Biochemist: Which surface of the target does this nanobody cover?

Structural biologist: A helix and the strand beside it, on a DUF503 domain-containing protein from the Terrabacteria group. The patch mixes acidic side chains with small hydrophobic ones and some arginine. Nothing here is measured: both structures and outcomes come from computational prediction.

Biochemist: The target is: MAAVIAACRLVLHLPESQSLKDKRQVLRSLQSRLTDAYSVSVAETGSQDKWQSAELLVAYASSDSRHADEVLAKVIAFVESYHLPVELLDAETELIHAF

The starting nanobody, numbered sequentially rather than by an antibody scheme, is: QVQLVESGGGLVQAGGSLRLSCAASGRTDSINAMGWFRQAPGKEREIVGAISTKYRVRYYADSVRGRVTISRDYAQNTVYLQMNSLKPEDTAVYYCAAGFSGPYILLFDEDEYDYWGQGTQVTVSS

The predicted pose of the binder on its target:
Amino acid sequence: MAAVIAACRLVLHLPESQSLKDKRQVLRSLQSRLTDAYSVSVAETGSQDKWQSAELLVAYASSDSRHADEVLAKVIAFVESYHLPVELLDAETELIHAF
Amino acid sequence: QVQLVESGGGLVQAGGSLRLSCAASGRTDSINAMGWFRQAPGKEREIVGAISTKYRVRYYADSVRGRVTISRDYAQNTVYLQMNSLKPEDTAVYYCAAGFSGPYILLFDEDEYDYWGQGTQVTVSS
């Protein structure tokens, strides 16, 4: 019965980034790994002009709320364990029932 | 090491509301999640809703989504479950639970919770 979009906003700190180029390289690698491992969609949605800060939106479409929550939990755990070059400062999730 | 005390249960008419409280005491600084589970007679215990204590992550079971809200009082390590539009099917013993697992925890999975309260009865009459 569920048509669910699981959304997660990640607030990141990049302590070793010294330019937007440095940040872009780090974020591209992280986004690729998340997409490959968890079949999620990822976009940068905040702090685009900051060298050492980033906000990412992660989204996952599912027909099962528990599965969607599991995917987001794995994403959060992966980013939490990533450490340098990326530090997870905060995460916020929302399950959106569509249709 | 952690003690959980539920309060706020009772008898309510269908359509009514109740607010359950769960106060945590002891070594609470390591708690990563707090949640509410319930068990109706003859049924398995099931998740109602839970919250991460580190991040702004919440989970609600589909059967109660839209009718319950979890909130937290950080100063007193207390978690509240506000239940609205109650139905007879919500009749159960409600248990508060707390988990110590690392920053990664599946909020709906009762195996992730290490400490449990003794439960508080909620009865919803027709």

Mutations are always in the binder, and each candidate is compared with the baseline, the best design so far. A33T changes a CDR1 residue with no steady target contact. Is it bad news for binding?

Structural biologist: Yes, predicted binding suffers, and the candidate has no reliable pose. The contacts don't explain why.

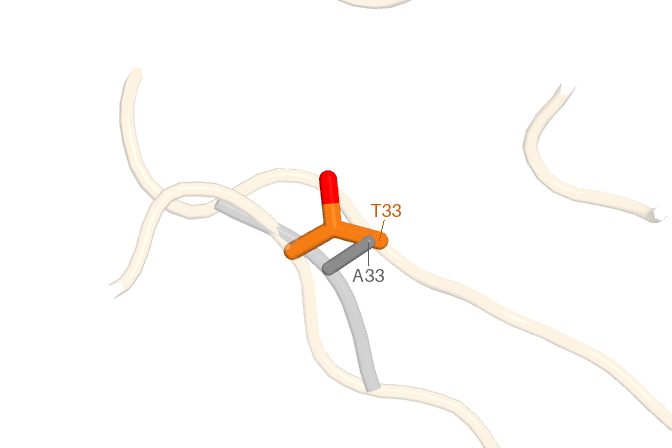
A33T, with no target residue near enough to draw; close-ups show old side chains in gray, new ones in orange and target residues in blue. These views use one predicted model apiece and draw its polar contacts as dashes; a bond that most other predictions lack is treated as absent in the text.

Biochemist: In CDR3, F100 makes no steady contact, L106 rests on target E70 and L107 grazes target D69. Does F100V/L106T/L107W favour or disfavour binding?

Structural biologist: The prediction disfavours it, leaving the placement uncertain. A smaller residue at 106 and a bulkier one at 107 may fit the helix poorly, but the mutations can't be separated.

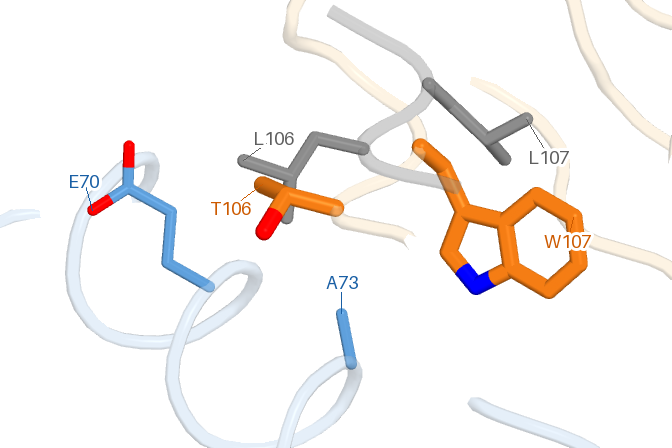
L106T/L107W beside target E70 and A73.

Biochemist: Take R56Y/Y59M/P103F. In CDR2, R56 lies near target R9, forms salt bridges with D90 and E92, and makes backbone hydrogen bonds with A91 and T93. Y59 packs against target D69, and P103 in CDR3 brushes E80. Does this damage binding?

Structural biologist: It does; modelled binding suffers, with no dependable pose. Tyrosine cannot replace arginine's salt bridges, which is one plausible cause.

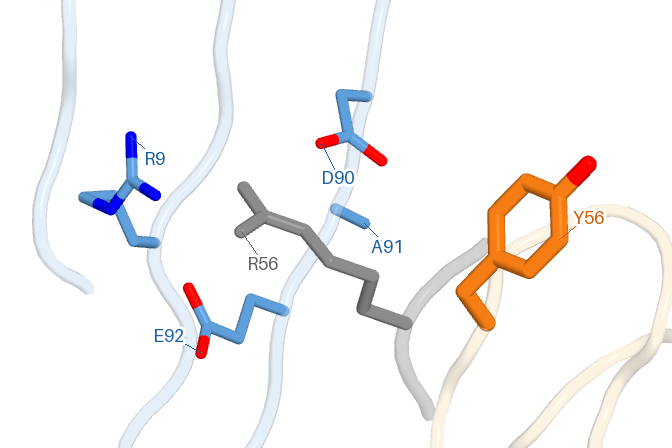
R56Y laid onto the baseline pose, with target R9, D90, A91 and E92.

Biochemist: Does A33V/F108R gain affinity? A33 has no steady partner, while F108 in CDR3 lies against target R66 and D69.

Structural biologist: No, predicted affinity falls and the docking is uncertain. Arginine would replace a packing ring with a positive charge near target R66, though A33V may also contribute.

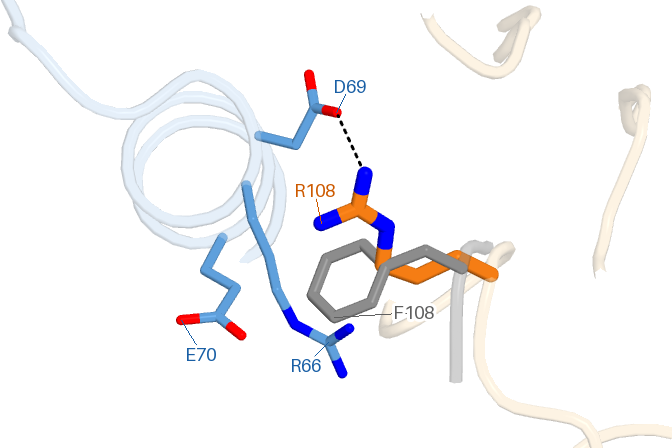
F108R near target R66, D69 and E70.

Biochemist: Y55 in CDR2 packs against target I76, E80, L88, D90 and A91, and hydrogen-bonds to E80. F108 sits on the helix. Is Y55R/F108L bad news?

Structural biologist: Yes, binding is predicted to suffer, and no convincing pose emerges. Two aromatic rings go at once, and arginine probably suits the hydrophobic patch around target I76 and L88 poorly.

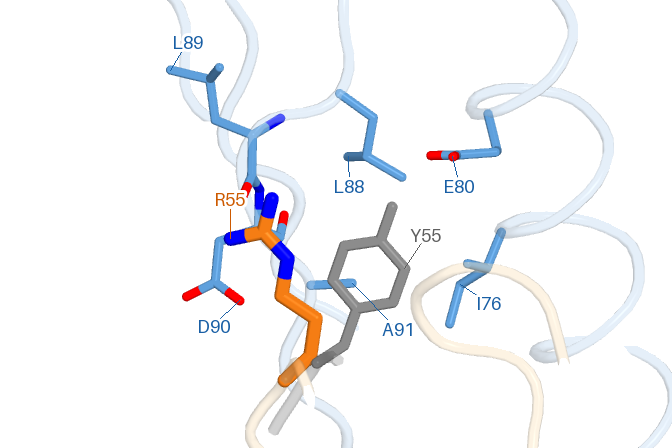
Y55R laid onto the baseline pose, with target I76, E80, L88, D90 and A91.

Biochemist: R58 in CDR2 only skims target T93, as L107 does D69. Which way does R58T/L107G move binding?

Structural biologist: It favours binding in the prediction and becomes the baseline. T58 still skims T93, and G107 has no steady contact. Elsewhere, framework R65 trades target H97 for a salt bridge with D69, and binder I105 settles onto I76 and A77. Binder Y104 leaves A77, and L106 leaves E70. Glycine may let CDR3 reseat itself, but neither mutation is tested alone.

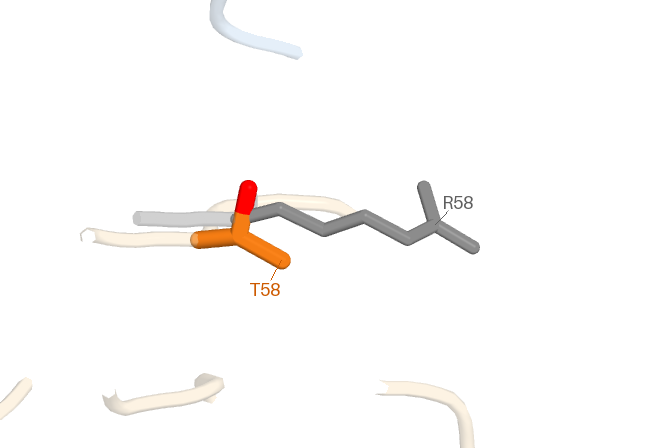
R58T, with no target residue close enough to draw.

Biochemist: N32 in CDR1 has no steady contact. Does N32R damage binding?

Structural biologist: It doesn't; predicted binding improves, and the mutation carries forward. R32 forms a salt bridge with target E80, although binder Y55 loses its contact with I76. The long, positive side chain probably helps by reaching an acid that asparagine could not.

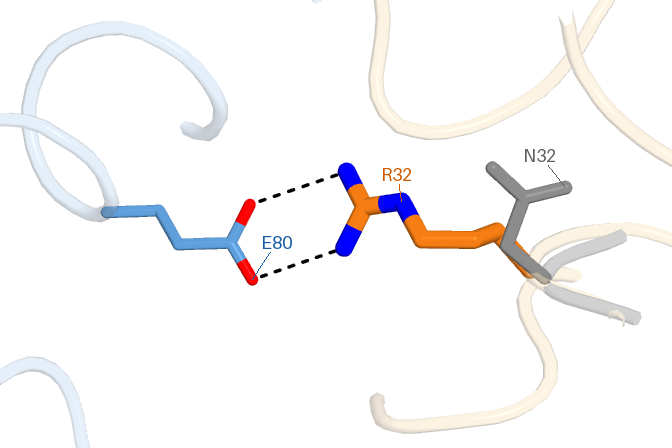
N32R and target E80.

Biochemist: R56 pairs with the strand's acids. In CDR3, I105 packs on target I76 and A77, and D109 forms a salt bridge with target R66. Does R56L/I105F/D109N raise affinity?

Structural biologist: No, computed affinity drops sharply, without a trustworthy pose. Leucine cannot pair with target D90 and E92, and phenylalanine may crowd the helix, but the blame can't be assigned.

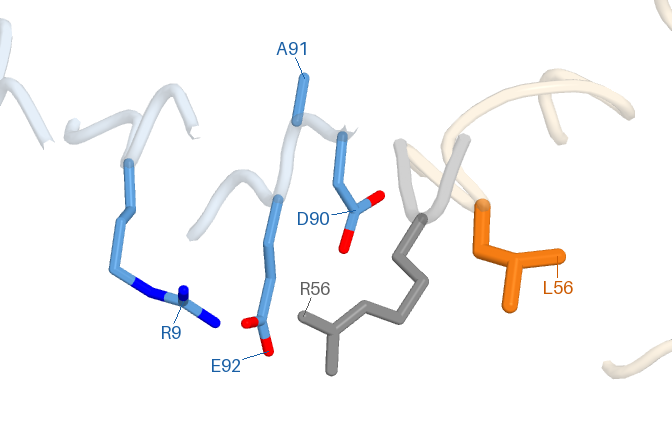
R56L laid onto the baseline pose, with target R9, D90, A91 and E92.

Biochemist: D29S/A33T/F100V changes two CDR1 residues and one in CDR3, none steadily touching the target. Is that bad news?

Structural biologist: No, good news: predicted binding rises, giving a new baseline. The new residues make no steady contacts either. Binder Y55 regains target I76, while V57 loses I76 and A91. The effect may be indirect, through loop shape or one less negative charge facing an acidic target. A33T alone hurt the starting design, so its effect seems to depend on context.

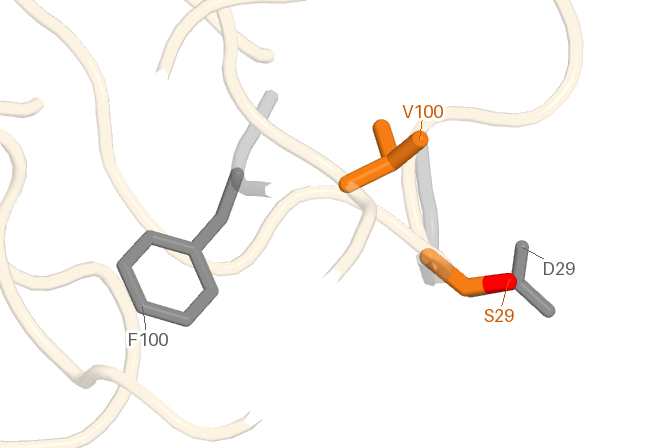
D29S/F100V, with no target residue within drawing range.

Biochemist: Y59 now rests on target R66 and D69, S101 in CDR3 has no steady contact, and I105 covers target A73, I76 and A77. Does Y59F/S101N/I105V favour or disfavour binding?

Structural biologist: Neither, by prediction, so the baseline stays. F59 keeps both contacts, N101 adds none, and V105 gives up only A73. These conservative swaps seem to preserve enough packing.

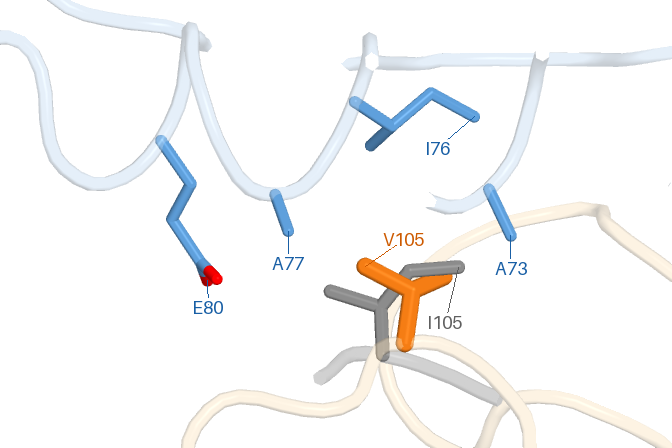
I105V with target A73, I76, A77 and E80.

Biochemist: Does Y59F/D109N do damage? Y59 packs against target R66 and D69, and D109 pairs with that same arginine.

Structural biologist: It doesn't; modelled binding is stable, and the baseline stands. F59 packs as before, suggesting the hydroxyl is dispensable. N109 hydrogen-bonds to R66, which apparently makes up for the salt bridge.

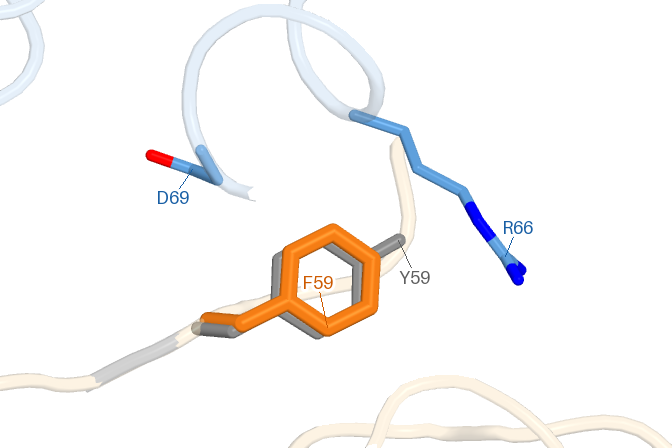
Y59F against target R66 and D69.

Biochemist: F108 now packs on target D69, E70 and A73, with a backbone hydrogen bond to R66. Is F108Y a gain-of-affinity mutation?

Structural biologist: No, it greatly reduces predicted affinity. Y108 packs against R66 and D69 and hydrogen-bonds to D69, but loses E70, A73 and the backbone bond. Binder R65 also picks up target H97. Accommodating the hydroxyl seems to pull the ring from its seat, at a cost the new hydrogen bond doesn't repay.

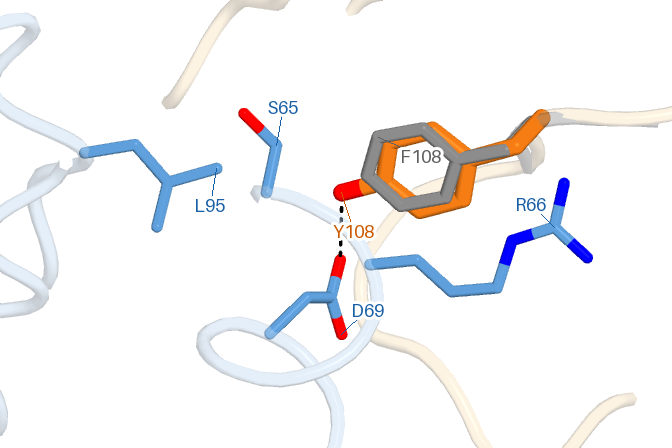
F108Y, with the baseline binder laid onto the new pose, near target S65, R66, D69 and L95.

Biochemist: F108I/D109Q alters that same ring on the helix and the neighbouring salt bridge to target R66. Is it bad news?

Structural biologist: Yes, predicted binding suffers badly. I108 keeps the backbone bond and packs on R66, D69 and E70, but misses A73. Q109 only grazes R66 and E70. Either the lost ring or the lost polar link could be responsible.

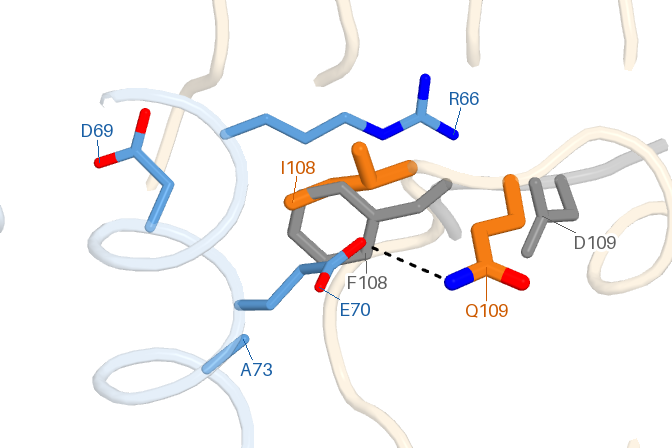
F108I/D109Q with target R66, D69, E70 and A73.

Biochemist: What about I105V alone, where isoleucine spans target A73, I76 and A77? Is that favourable or unfavourable?

Structural biologist: Neither; computed binding hardly moves, and isoleucine stays. Valine retains I76 and A77, so reaching A73 from this position appears optional.

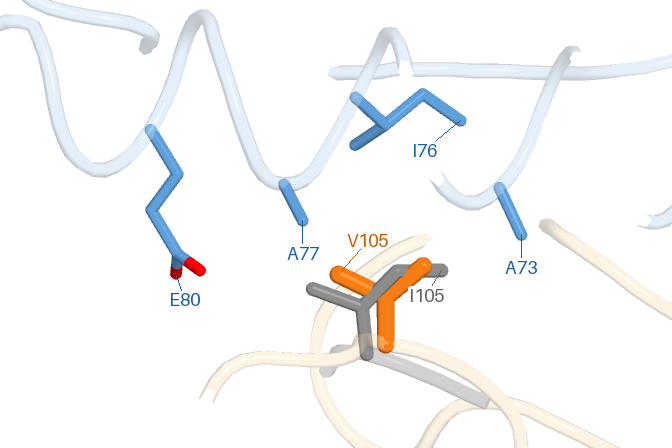
I105V beside target A73, I76, A77 and E80.

Biochemist: T58 lightly touches target T93, while I105 and F108 both pack along the helix and share A73. Does T58R/I105L/F108R damage binding?

Structural biologist: It does, severely in the prediction, and the pose becomes unreliable. Arginine at 108 is again a suspect, being charged and close to target R66, but restoring R58 or reshaping residue 105 could matter too.

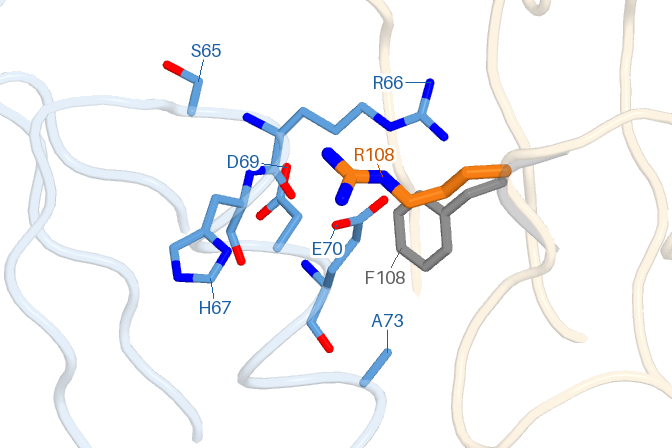
F108R laid onto the baseline pose, with target R66, D69, E70 and A73.

Biochemist: Does I105V/D109N gain affinity? It combines changes to the packing on target A73, I76 and A77 and to the salt bridge with R66.

Structural biologist: No, predicted affinity is about unchanged, so the baseline holds. V105 keeps I76 and A77, N109 hydrogen-bonds to R66, and binder V57 gains I76. Residue 109 again seems not to need its charge.

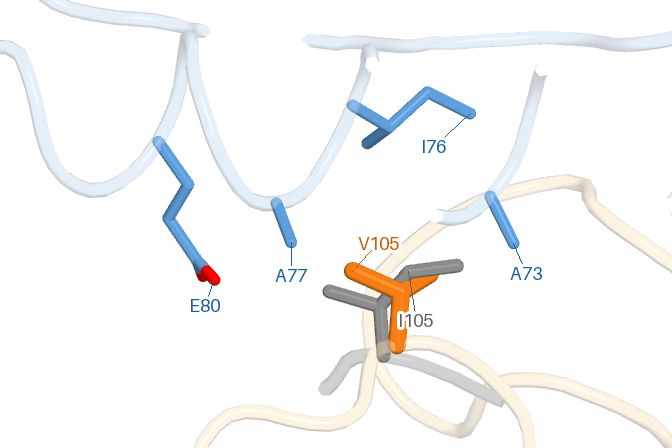
I105V in the I105V/D109N candidate, with target A73, I76, A77 and E80.

Biochemist: K54 in CDR2 forms a salt bridge with target E80, as D109 does with R66. Is K54Q/D109V bad news?

Structural biologist: Yes, binding is predicted to be far weaker, with no credible placement. Neither salt bridge can form, and valine, unlike asparagine, offers no side-chain hydrogen bond instead. Their separate costs are unknown.

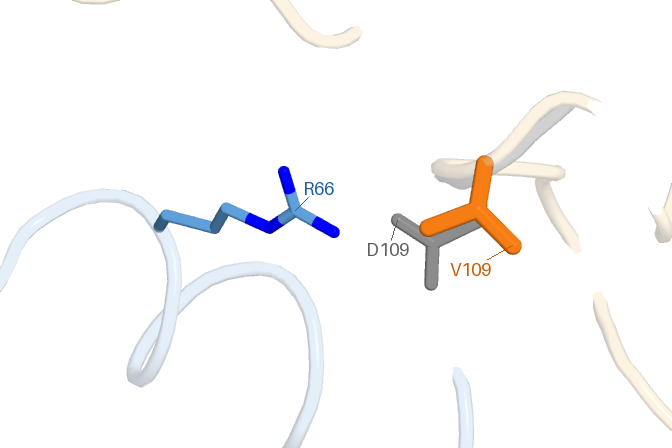
D109V laid onto the baseline pose, beside target R66.

Biochemist: Which design comes out best overall?

Structural biologist: The one carrying D29S/N32R/A33T/R58T/F100V/L107G. It is predicted to bind far better than the start, with moderate confidence in its interface.

Its sequence is: QVQLVESGGGLVQAGGSLRLSCAASGRTSSIRTMGWFRQAPGKEREIVGAISTKYRVTYYADSVRGRVTISRDYAQNTVYLQMNSLKPEDTAVYYCAAGVSGPYILGFDEDEYDYWGQGTQVTVSS

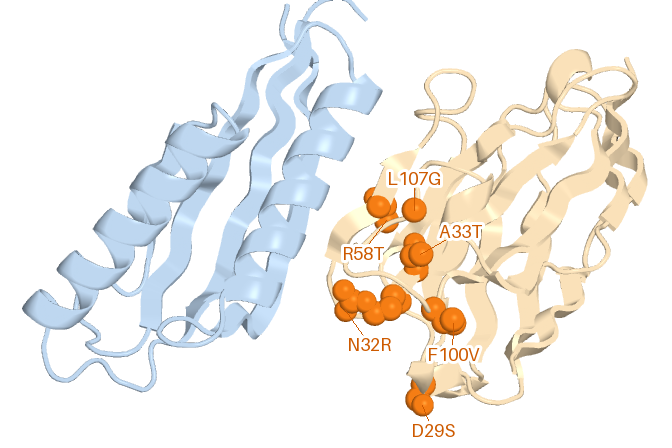
The final complex, with the target in pale blue, the binder in pale orange and side chains that differ from the start as orange spheres.

Biochemist: So what does this target want from a binder?

Structural biologist: The predictions favour positive side chains facing its acids: binder R32 and K54 at E80, R56 at D90 and E92, and R65 at D69. Of these, only R32 is tested in isolation. Binder Y55 fills the patch between helix and strand, while R56's backbone pairs with the strand.

Along the helix, they favour phenylalanine at binder 108, isoleucine or valine at 105, tyrosine or phenylalanine at 59, and aspartate or asparagine at 109 to engage target R66. Smaller residues at 58 and 107 help as a pair.

The clearest thing to avoid is replacing F108, where even an added hydroxyl is predicted to cost heavily. Candidates that replace K54, Y55 or R56, or put glutamine or valine at 109, also fare worse, though always with other mutations present.